The starting design is a 121-residue nanobody modelled against the prophage CP4-57 regulatory protein from Haemophilus.

Target sequence, possibly a single domain: MPDKTTTPSNDTEQAPRFLRRKSTAERLGVSLTTLDDWRNPKAKRYRPDFPKAIKVANGATCFLESEINAYVLKLANECRVS

Starting design: EVQLLESGGGEVQPGGSLRLSCAASGFTSSFQLDHWYRQAPGKQREWVSTIDNGGTTRYASSVKGRFTISRDNAKNTLYLQMSSLRAEDTAVYYCAKLEDSPSGNERELYWGQGTLVTVKP

The two are predicted to dock like this:
Amino acid sequence: MPDKTTTPSNDTEQAPRFLRRKSTAERLGVSLTTLDDWRNPKAKRYRPDFPKAIKVANGATCFLESEINAYVLKLANECRVS
Amino acid sequence: EVQLLESGGGEVQPGGSLRLSCAASGFTSSFQLDHWYRQAPGKQREWVSTIDNGGTTRYASSVKGRFTISRDNAKNTLYLQMSSLRAEDTAVYYCAKLEDSPSGNERELYWGQGTLVTVKP
Repeated sequence: MPDKTTTPSNDTEQAPRFLRRKSTAERLGVSLTTLDDWRNPKAKRYRPDFPKAIKVANGATCFLESEINAYVLKLANECRVS
Repeated sequence: EVQLLESGGGEVQPGGSLRLSCAASGFTSSFQLDHWYRQAPGKQREWVSTIDNGGTTRYASSVKGRFTISRDNAKNTLYLQMSSLRAEDTAVYYCAKLEDSPSGNERELYWGQGTLVTVKP
């Protein structure tokens, strides 16, 4: 009902969380090398749909948790037998 | 050159209102997420609100119903309308903008310098 005033309140709203490379790889169930290959356009295992990394203070490489969590579901679907 | 400049802070009595602005310049791509954070004296920086490029808004439970995040894309300016202000809202408020890097292979989180909001009895 986009033409009426609505206040959705059904989720607990949380700060955006950033995950470091190690935590991201662990969440995805892959090695750091695989994670780095998934992000690298020159790698054979490159995944153009993989969430872009975020560079934060001190140059650290992070990922947005919500995007990584969505990608976990995508990987689960790839493991299905048709 | 990328710059974020907050303004609109000041002193206000409890129950009062303020509107913060964050003017952005030097960005060459569309924003992905724009945020407000705040830091009270002696405390760690805490998240206040986020708006995404589709206009979906999110709020910390401590400010939900009292604060409204919005964005004027033509002016490249982020706003935080604060109402029903309380002493615990006293803090330096920072805007932050998530943007693609020039290479397009990663993103960066850019921060402003902050604007002070003081809620006094």

Residues are numbered sequentially along each chain, not by an antibody scheme. The binder's CDR3 loop lies along target residues Lys52 to Lys55 and reaches target Phe18 and Glu67. Binder His35, Trp47, Tyr59 and Lys64 meet a target loop running from Glu13 to Pro16. All structures and binding outcomes here are computed, and none has been tested experimentally.

## Design 1

Binder Asn105 grazes target Lys52, while binder Arg107 hydrogen-bonds to the target backbone, rests against target Lys52 and Ile54, and salt-bridges target Glu67. What verdict would you predict for Asn105→Glu + Arg107→Met?

Result: Strongly unfavourable; predicted binding goes far down. No reliable pose emerges. Losing the positive charge beside target Glu67 may contribute, but neither substitution is isolated.

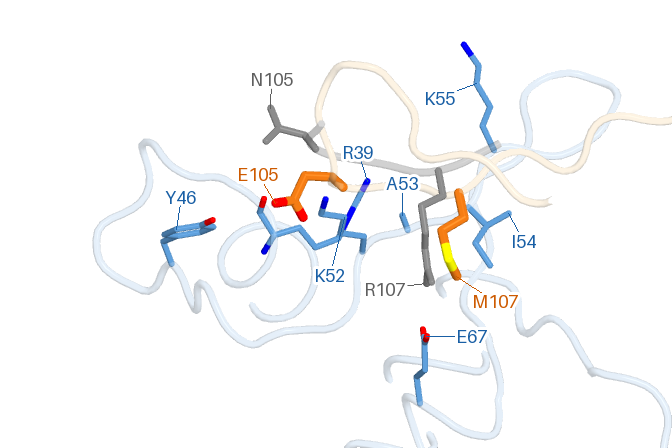
Asn105→Glu + Arg107→Met laid onto the earlier pose, with old side chains gray, new ones orange and target residues, including Lys52 and Glu67, blue. These views use one predicted model apiece and draw its polar contacts as dashes; the text follows the consensus of the predictions, so the two can differ.

## Design 2

Binder Gln32 has no steady contact, Leu33 brushes target Leu64, and Arg107 pairs with target Glu67. Does Gln32→Ser + Leu33→Ile + Arg107→Tyr gain or lose predicted affinity compared with the best design so far?

Result: It loses much of its predicted affinity. The binder cannot be placed confidently. Tyrosine's inability to form the salt bridge is one possible cause.

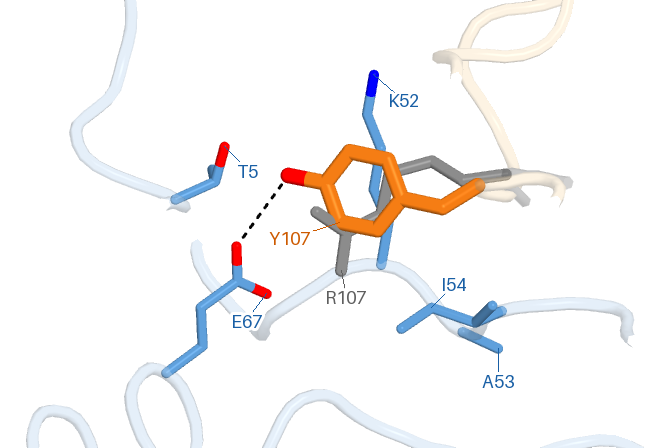
Arg107→Tyr with target Lys52, Ile54 and Glu67.

## Design 3

In the binder's CDR2, Arg58 lightly touches target Glu13, and the backbone of Tyr59 hydrogen-bonds to it. Does Arg58→His + Tyr59→His compromise modelled recognition of the target?

Result: Yes, predicted recognition is severely compromised. The pose becomes uncertain. Two mostly neutral histidines may suit this acidic spot less well than a pair that includes arginine.

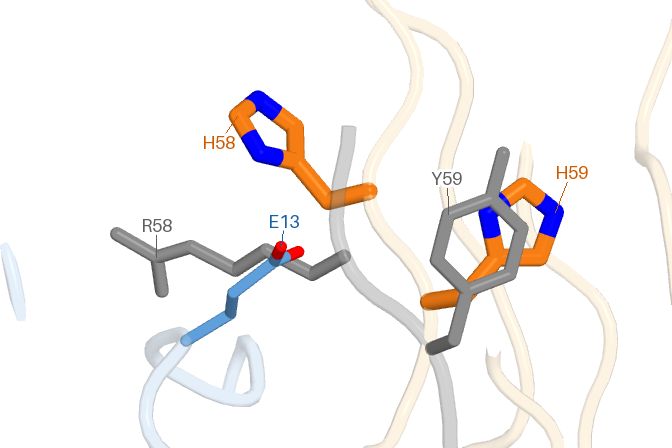
Arg58→His + Tyr59→His with target Glu13.

## Design 4

Binder Leu33 and Asn105 skim target Leu64 and Lys52, respectively, and binder Glu99 has no steady partner. Would Leu33→Ile + Glu99→Thr + Asn105→Tyr be expected to bind less well than the best design so far?

Result: No, it is predicted to bind better, and all three substitutions carry forward. Tyr105 rests against target Pro41, while contacts at binder positions 33 and 99 are unchanged. Binder Arg58 gains a hydrogen bond to the backbone of target Gln14, and binder Lys64 stops packing against target Glu13. Aromatic rings sit well on proline, which may explain the gain, though tyrosine is not tested alone.

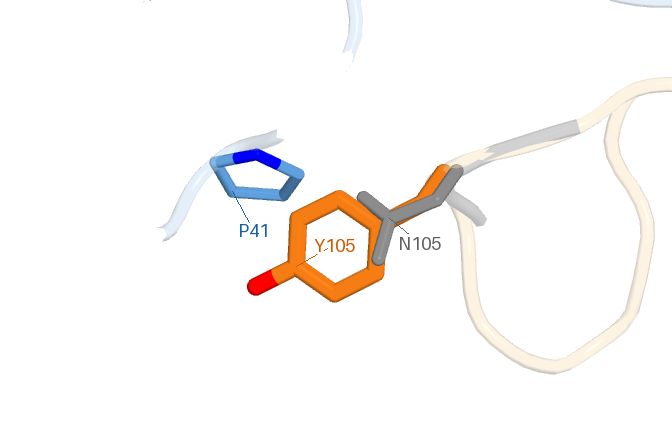
Asn105→Tyr with target Pro41.

## Design 5

Binder Arg58 now bonds to target Gln14, and the backbone of binder Gly104 hydrogen-bonds to target Lys52. If you introduce Arg58→Ile + Gly104→Ser, does predicted binding go down?

Result: Yes, predicted binding drops. There is no dependable pose. Isoleucine's side chain cannot hydrogen-bond, and serine may restrict a loop shape that glycine allows; either could matter.

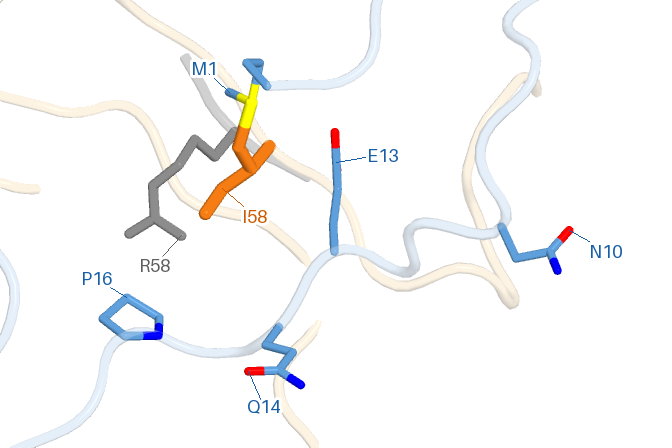
Arg58→Ile with target Glu13, Gln14 and Pro16.

## Design 6

Binder Asp100 forms a salt bridge with target Lys52. In which direction, if any, does Asp100→Thr move predicted binding?

Result: Downward; predicted binding deteriorates. The binder's placement is unresolved, but this single substitution suggests that a negative charge facing the lysine is useful.

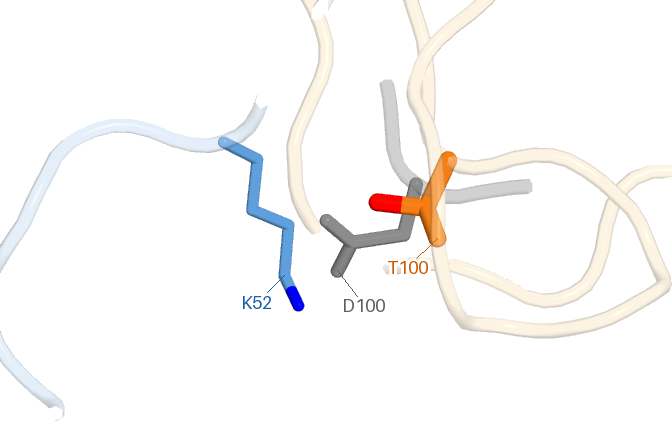
Asp100→Thr with target Lys52.

## Design 7

Binder Arg107 lies against target Lys52 and Ile54, pairs backbones with target Ala53 and Lys55, and salt-bridges target Glu67. What verdict would you predict for Arg107→Glu?

Result: Unfavourable; computed binding goes down. Glu107 keeps the packing and backbone pairing but puts a negative charge near target Glu67. Repulsion replacing attraction is the likely cost.

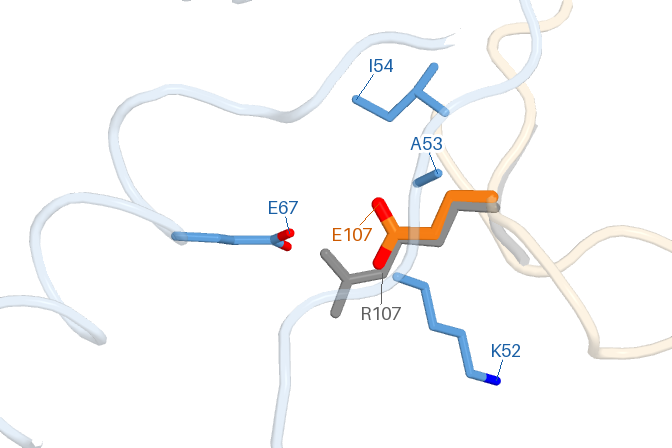
Arg107→Glu with target Lys52, Ala53, Ile54 and Glu67.

## Design 8

Binder Leu98 sits against target Ile54. Does Leu98→Ile gain or lose predicted affinity compared with the best design so far?

Result: It gains predicted affinity and is kept. Ile98 touches target Phe18 as well as Ile54. Branching closer to the backbone probably fits this hydrophobic patch better, with no change in size.

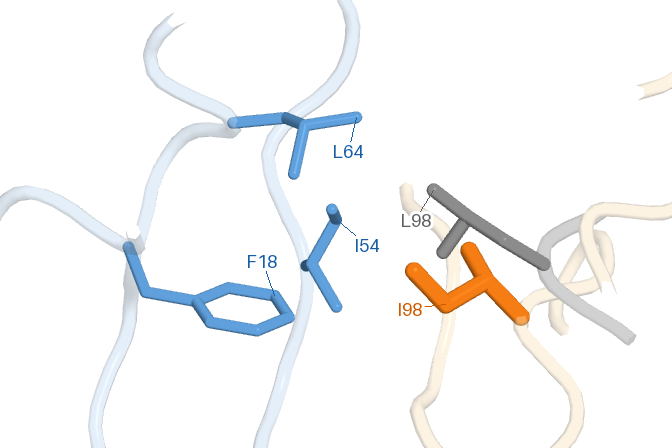
Leu98→Ile with target Phe18, Ile54 and Leu64.

## Design 9

Binder Ile98 covers target Phe18 and Ile54, and binder Arg107 offsets the charge of target Glu67. Does Ile98→Asp + Arg107→Glu compromise modelled recognition?

Result: Yes, predicted recognition suffers greatly. No trustworthy pose is found. A charge on the hydrophobic patch probably adds to the repulsion seen with Glu107 alone.

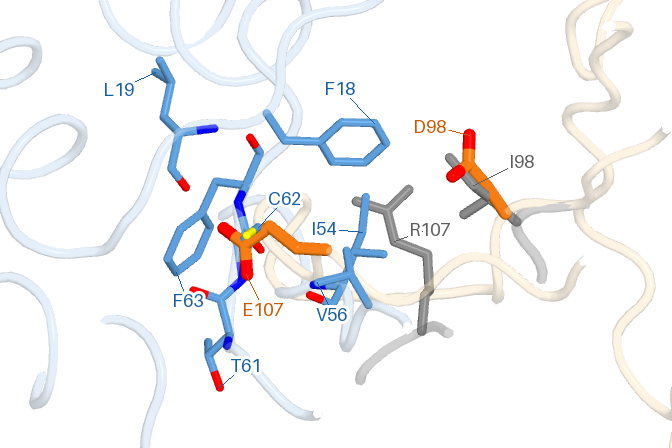
Ile98→Asp + Arg107→Glu laid onto the earlier pose, with target Phe18, Ile54 and Val56.

## Design 10

Binder Asp100 still pairs with the positive charge of target Lys52. Would Asp100→His be expected to bind less well than the best design so far?

Result: Yes, it is predicted to bind less well. His100 leans on the lysine without a salt bridge. As with threonine, the missing negative charge is the likely reason.

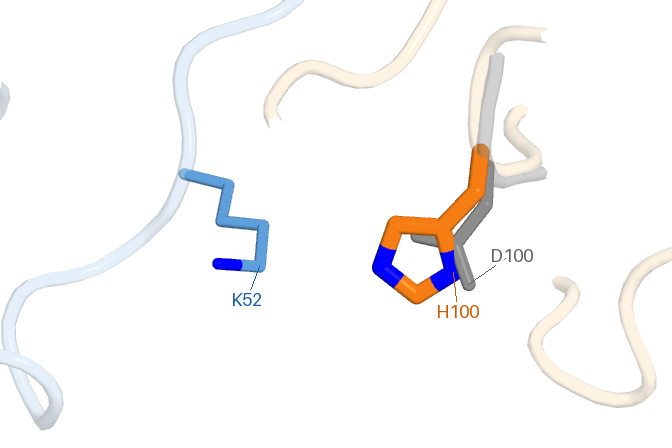
Asp100→His with target Lys52.

## Design 11

Binder Thr28 makes no lasting contact, while Arg107 links the target's Lys52 to Lys55 stretch with its Glu67. If you introduce Thr28→Ile + Arg107→Tyr, does predicted binding go down?

Result: Yes, predicted binding drops steeply. Ile28 finds no partner. Tyr107 keeps the packing and backbone pairing but loses the salt bridge and the hydrogen bond to the backbone of target Lys52. Binder Ile98 also loses contact with target Ile54. These changes point to position 107 without proving it responsible.

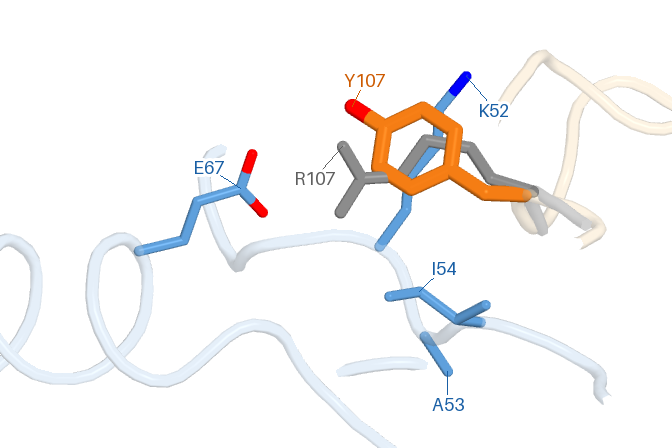
Arg107→Tyr with target Lys52, Ala53, Ile54 and Glu67.

## Design 12

Binder Glu106 salt-bridges target Lys55, while binder Leu109 pairs backbones with that lysine and touches target Val56. In which direction, if any, does Glu106→Leu + Leu109→Ser move predicted binding?

Result: Downward; predicted binding deteriorates sharply. Leu106 makes only glancing contacts, and Ser109 keeps the backbone bond but not the packing. Binder Arg107 also loses its hydrogen bond to target Lys52. Removing both a charge pair and a hydrophobic contact plausibly loosens CDR3.

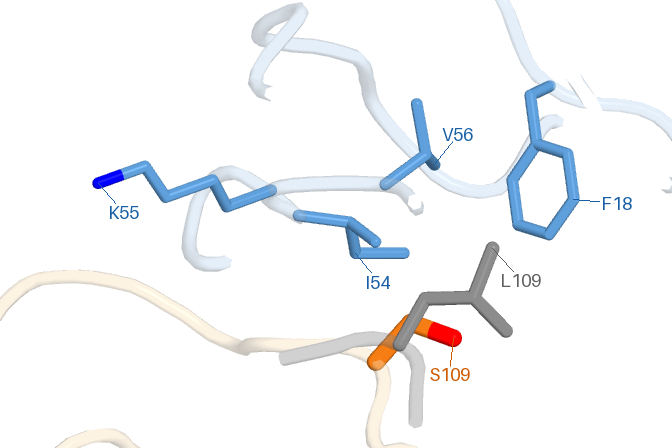
Leu109→Ser with target Phe18, Lys55 and Val56.

## Design 13

Binder His35 rests against target Pro16. What verdict would you predict for His35→Ile?

Result: Neutral; predicted binding is about flat, and histidine stays. Ile35 touches the same proline, suggesting that this contact does not require histidine's ring or polarity.

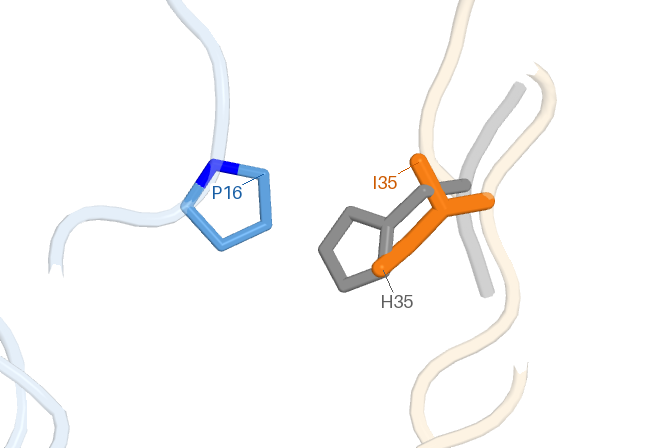
His35→Ile with target Pro16.

## Design 14

In the binder's CDR1, Thr28 has no steady partner and Phe31 just reaches target Glu67. Does Thr28→Ile + Phe31→Asp gain or lose predicted affinity compared with the best design so far?

Result: It gains predicted affinity, and both substitutions carry forward. Neither new residue touches the target consistently, so the contacts do not explain the gain.

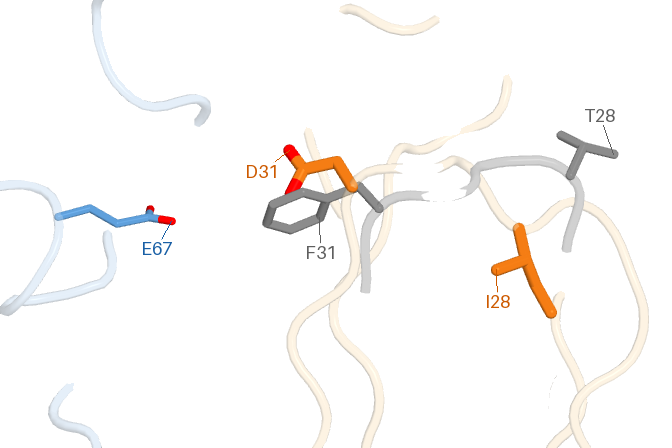
Thr28→Ile + Phe31→Asp with target Glu67.

## Design 15

Binder Glu106 and Arg107 form salt bridges with target Lys55 and Glu67, respectively. Does Glu106→Ser + Arg107→Thr compromise modelled recognition?

Result: Yes, predicted recognition is heavily compromised. The complex has no convincing arrangement. Short, neutral side chains probably cannot replace either the charge pairs or arginine's long packing surface.

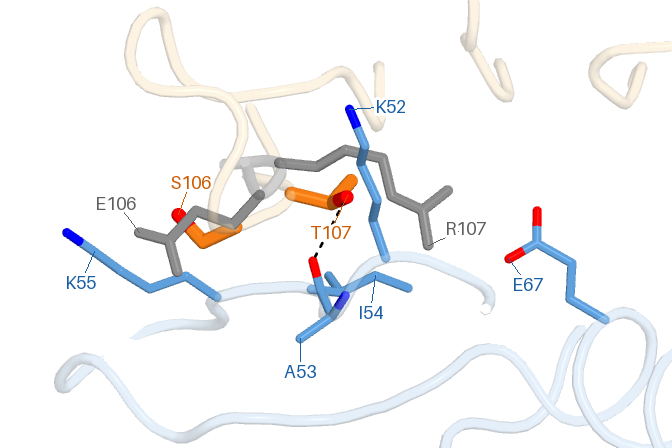
Glu106→Ser + Arg107→Thr with target Lys52, Lys55 and Glu67.

## Design 16

Binder His35 contacts target Pro16, and binder Ser101 has no stable contact. Would His35→Val + Ser101→Thr be expected to bind less well than the best design so far?

Result: No, it is predicted to bind better, and both substitutions are kept. Val35 retains the proline contact, and Thr101 has no steady partner. Binder Tyr105 now also packs against target Tyr46, and binder Glu108 against target Lys55. CDR3 may settle more closely, though neither substitution can be credited alone.

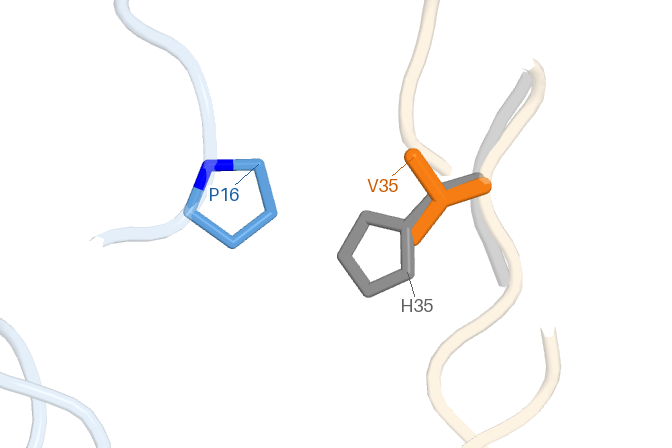
His35→Val with target Pro16.

## Design 17

Binder Asp31 now grazes target Lys52, and binder Ile98 lies on target Phe18 and Ile54. If you introduce Asp31→Thr + Ile98→Glu, does predicted binding go down?

Result: Yes, predicted binding drops a long way. The pose cannot be assigned reliably. As in Design 9, an acid probably suits the hydrophobic patch poorly, though both designs carry a second substitution.

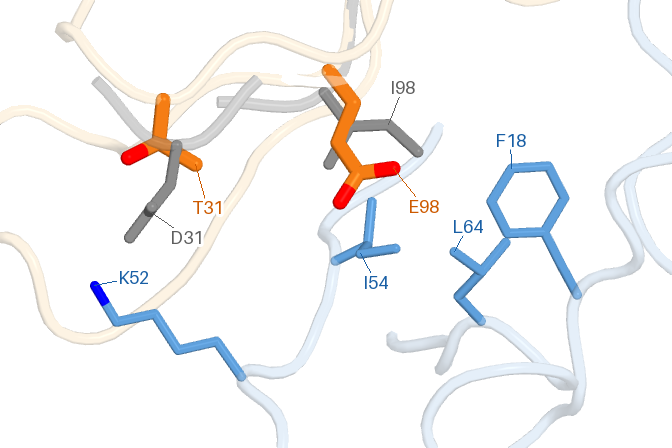
Asp31→Thr + Ile98→Glu with target Phe18, Lys52 and Ile54.

## Design 18

The backbones of binder Tyr59 and Gly104 hydrogen-bond to target Glu13 and Lys52, respectively, and binder Glu108 lies against target Lys55. In which direction, if any, does Tyr59→Leu + Gly104→Glu + Glu108→Pro move predicted binding?

Result: Downward; predicted binding deteriorates greatly. The pose shifts, and although Glu104 keeps its backbone bond, Leu59 and Pro108 only brush their partners. Binder Arg58, Tyr105 and Arg107 lose packing against target Glu13, Tyr46 and Ile54, respectively. Adding proline and removing glycine may distort CDR3, but the three effects cannot be separated.

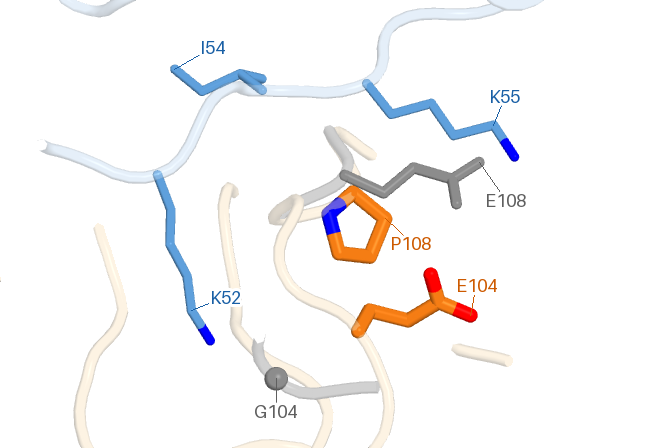
Gly104→Glu + Glu108→Pro with target Lys52, Ile54 and Lys55.

## The final design

Design 16 is the best overall and is predicted to bind far better than the start, with a confidently modelled interface. It carries Thr28→Ile + Phe31→Asp + Leu33→Ile + His35→Val + Leu98→Ile + Glu99→Thr + Ser101→Thr + Asn105→Tyr.

Final sequence: EVQLLESGGGEVQPGGSLRLSCAASGFISSDQIDVWYRQAPGKQREWVSTIDNGGTTRYASSVKGRFTISRDNAKNTLYLQMSSLRAEDTAVYYCAKITDTPSGYERELYWGQGTLVTVKP

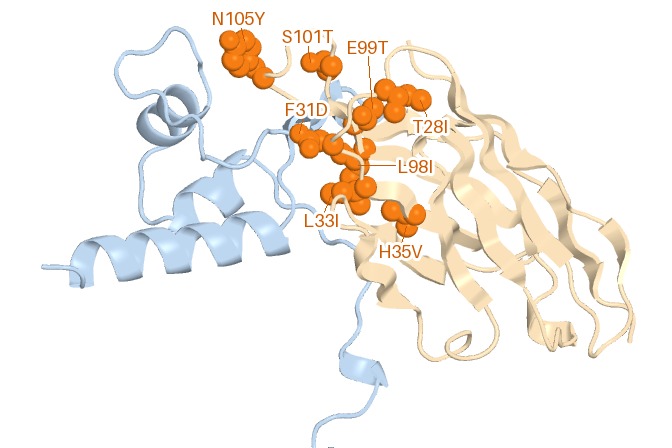
The whole final complex, with the target pale blue, the binder pale orange and side chains that differ from the start as orange spheres.

## What this target wants

The predictions favour a CDR3 that pairs backbones with target Ala53 and Lys55 and complements the nearby charges, with binder Arg107 facing target Glu67 and binder Asp100 facing target Lys52. They also favour hydrophobic packing, with isoleucine preferred to leucine at binder position 98, against target Phe18 and Ile54. Support for binder Tyr105 against target Pro41 and Tyr46, and for keeping binder Glu106 and Leu109, comes only from combined substitutions.

At the target's Glu13 to Pro16 loop, the best model retains binder Arg58 and Tyr59, along with binder Trp47 and Lys64, which are never varied. Binder position 35 accommodates histidine, isoleucine or valine against the proline.

The predictions argue against removing the charges at binder positions 100 and 107 and, less directly, against an acid at 98, a proline at 108 or replacing Gly104.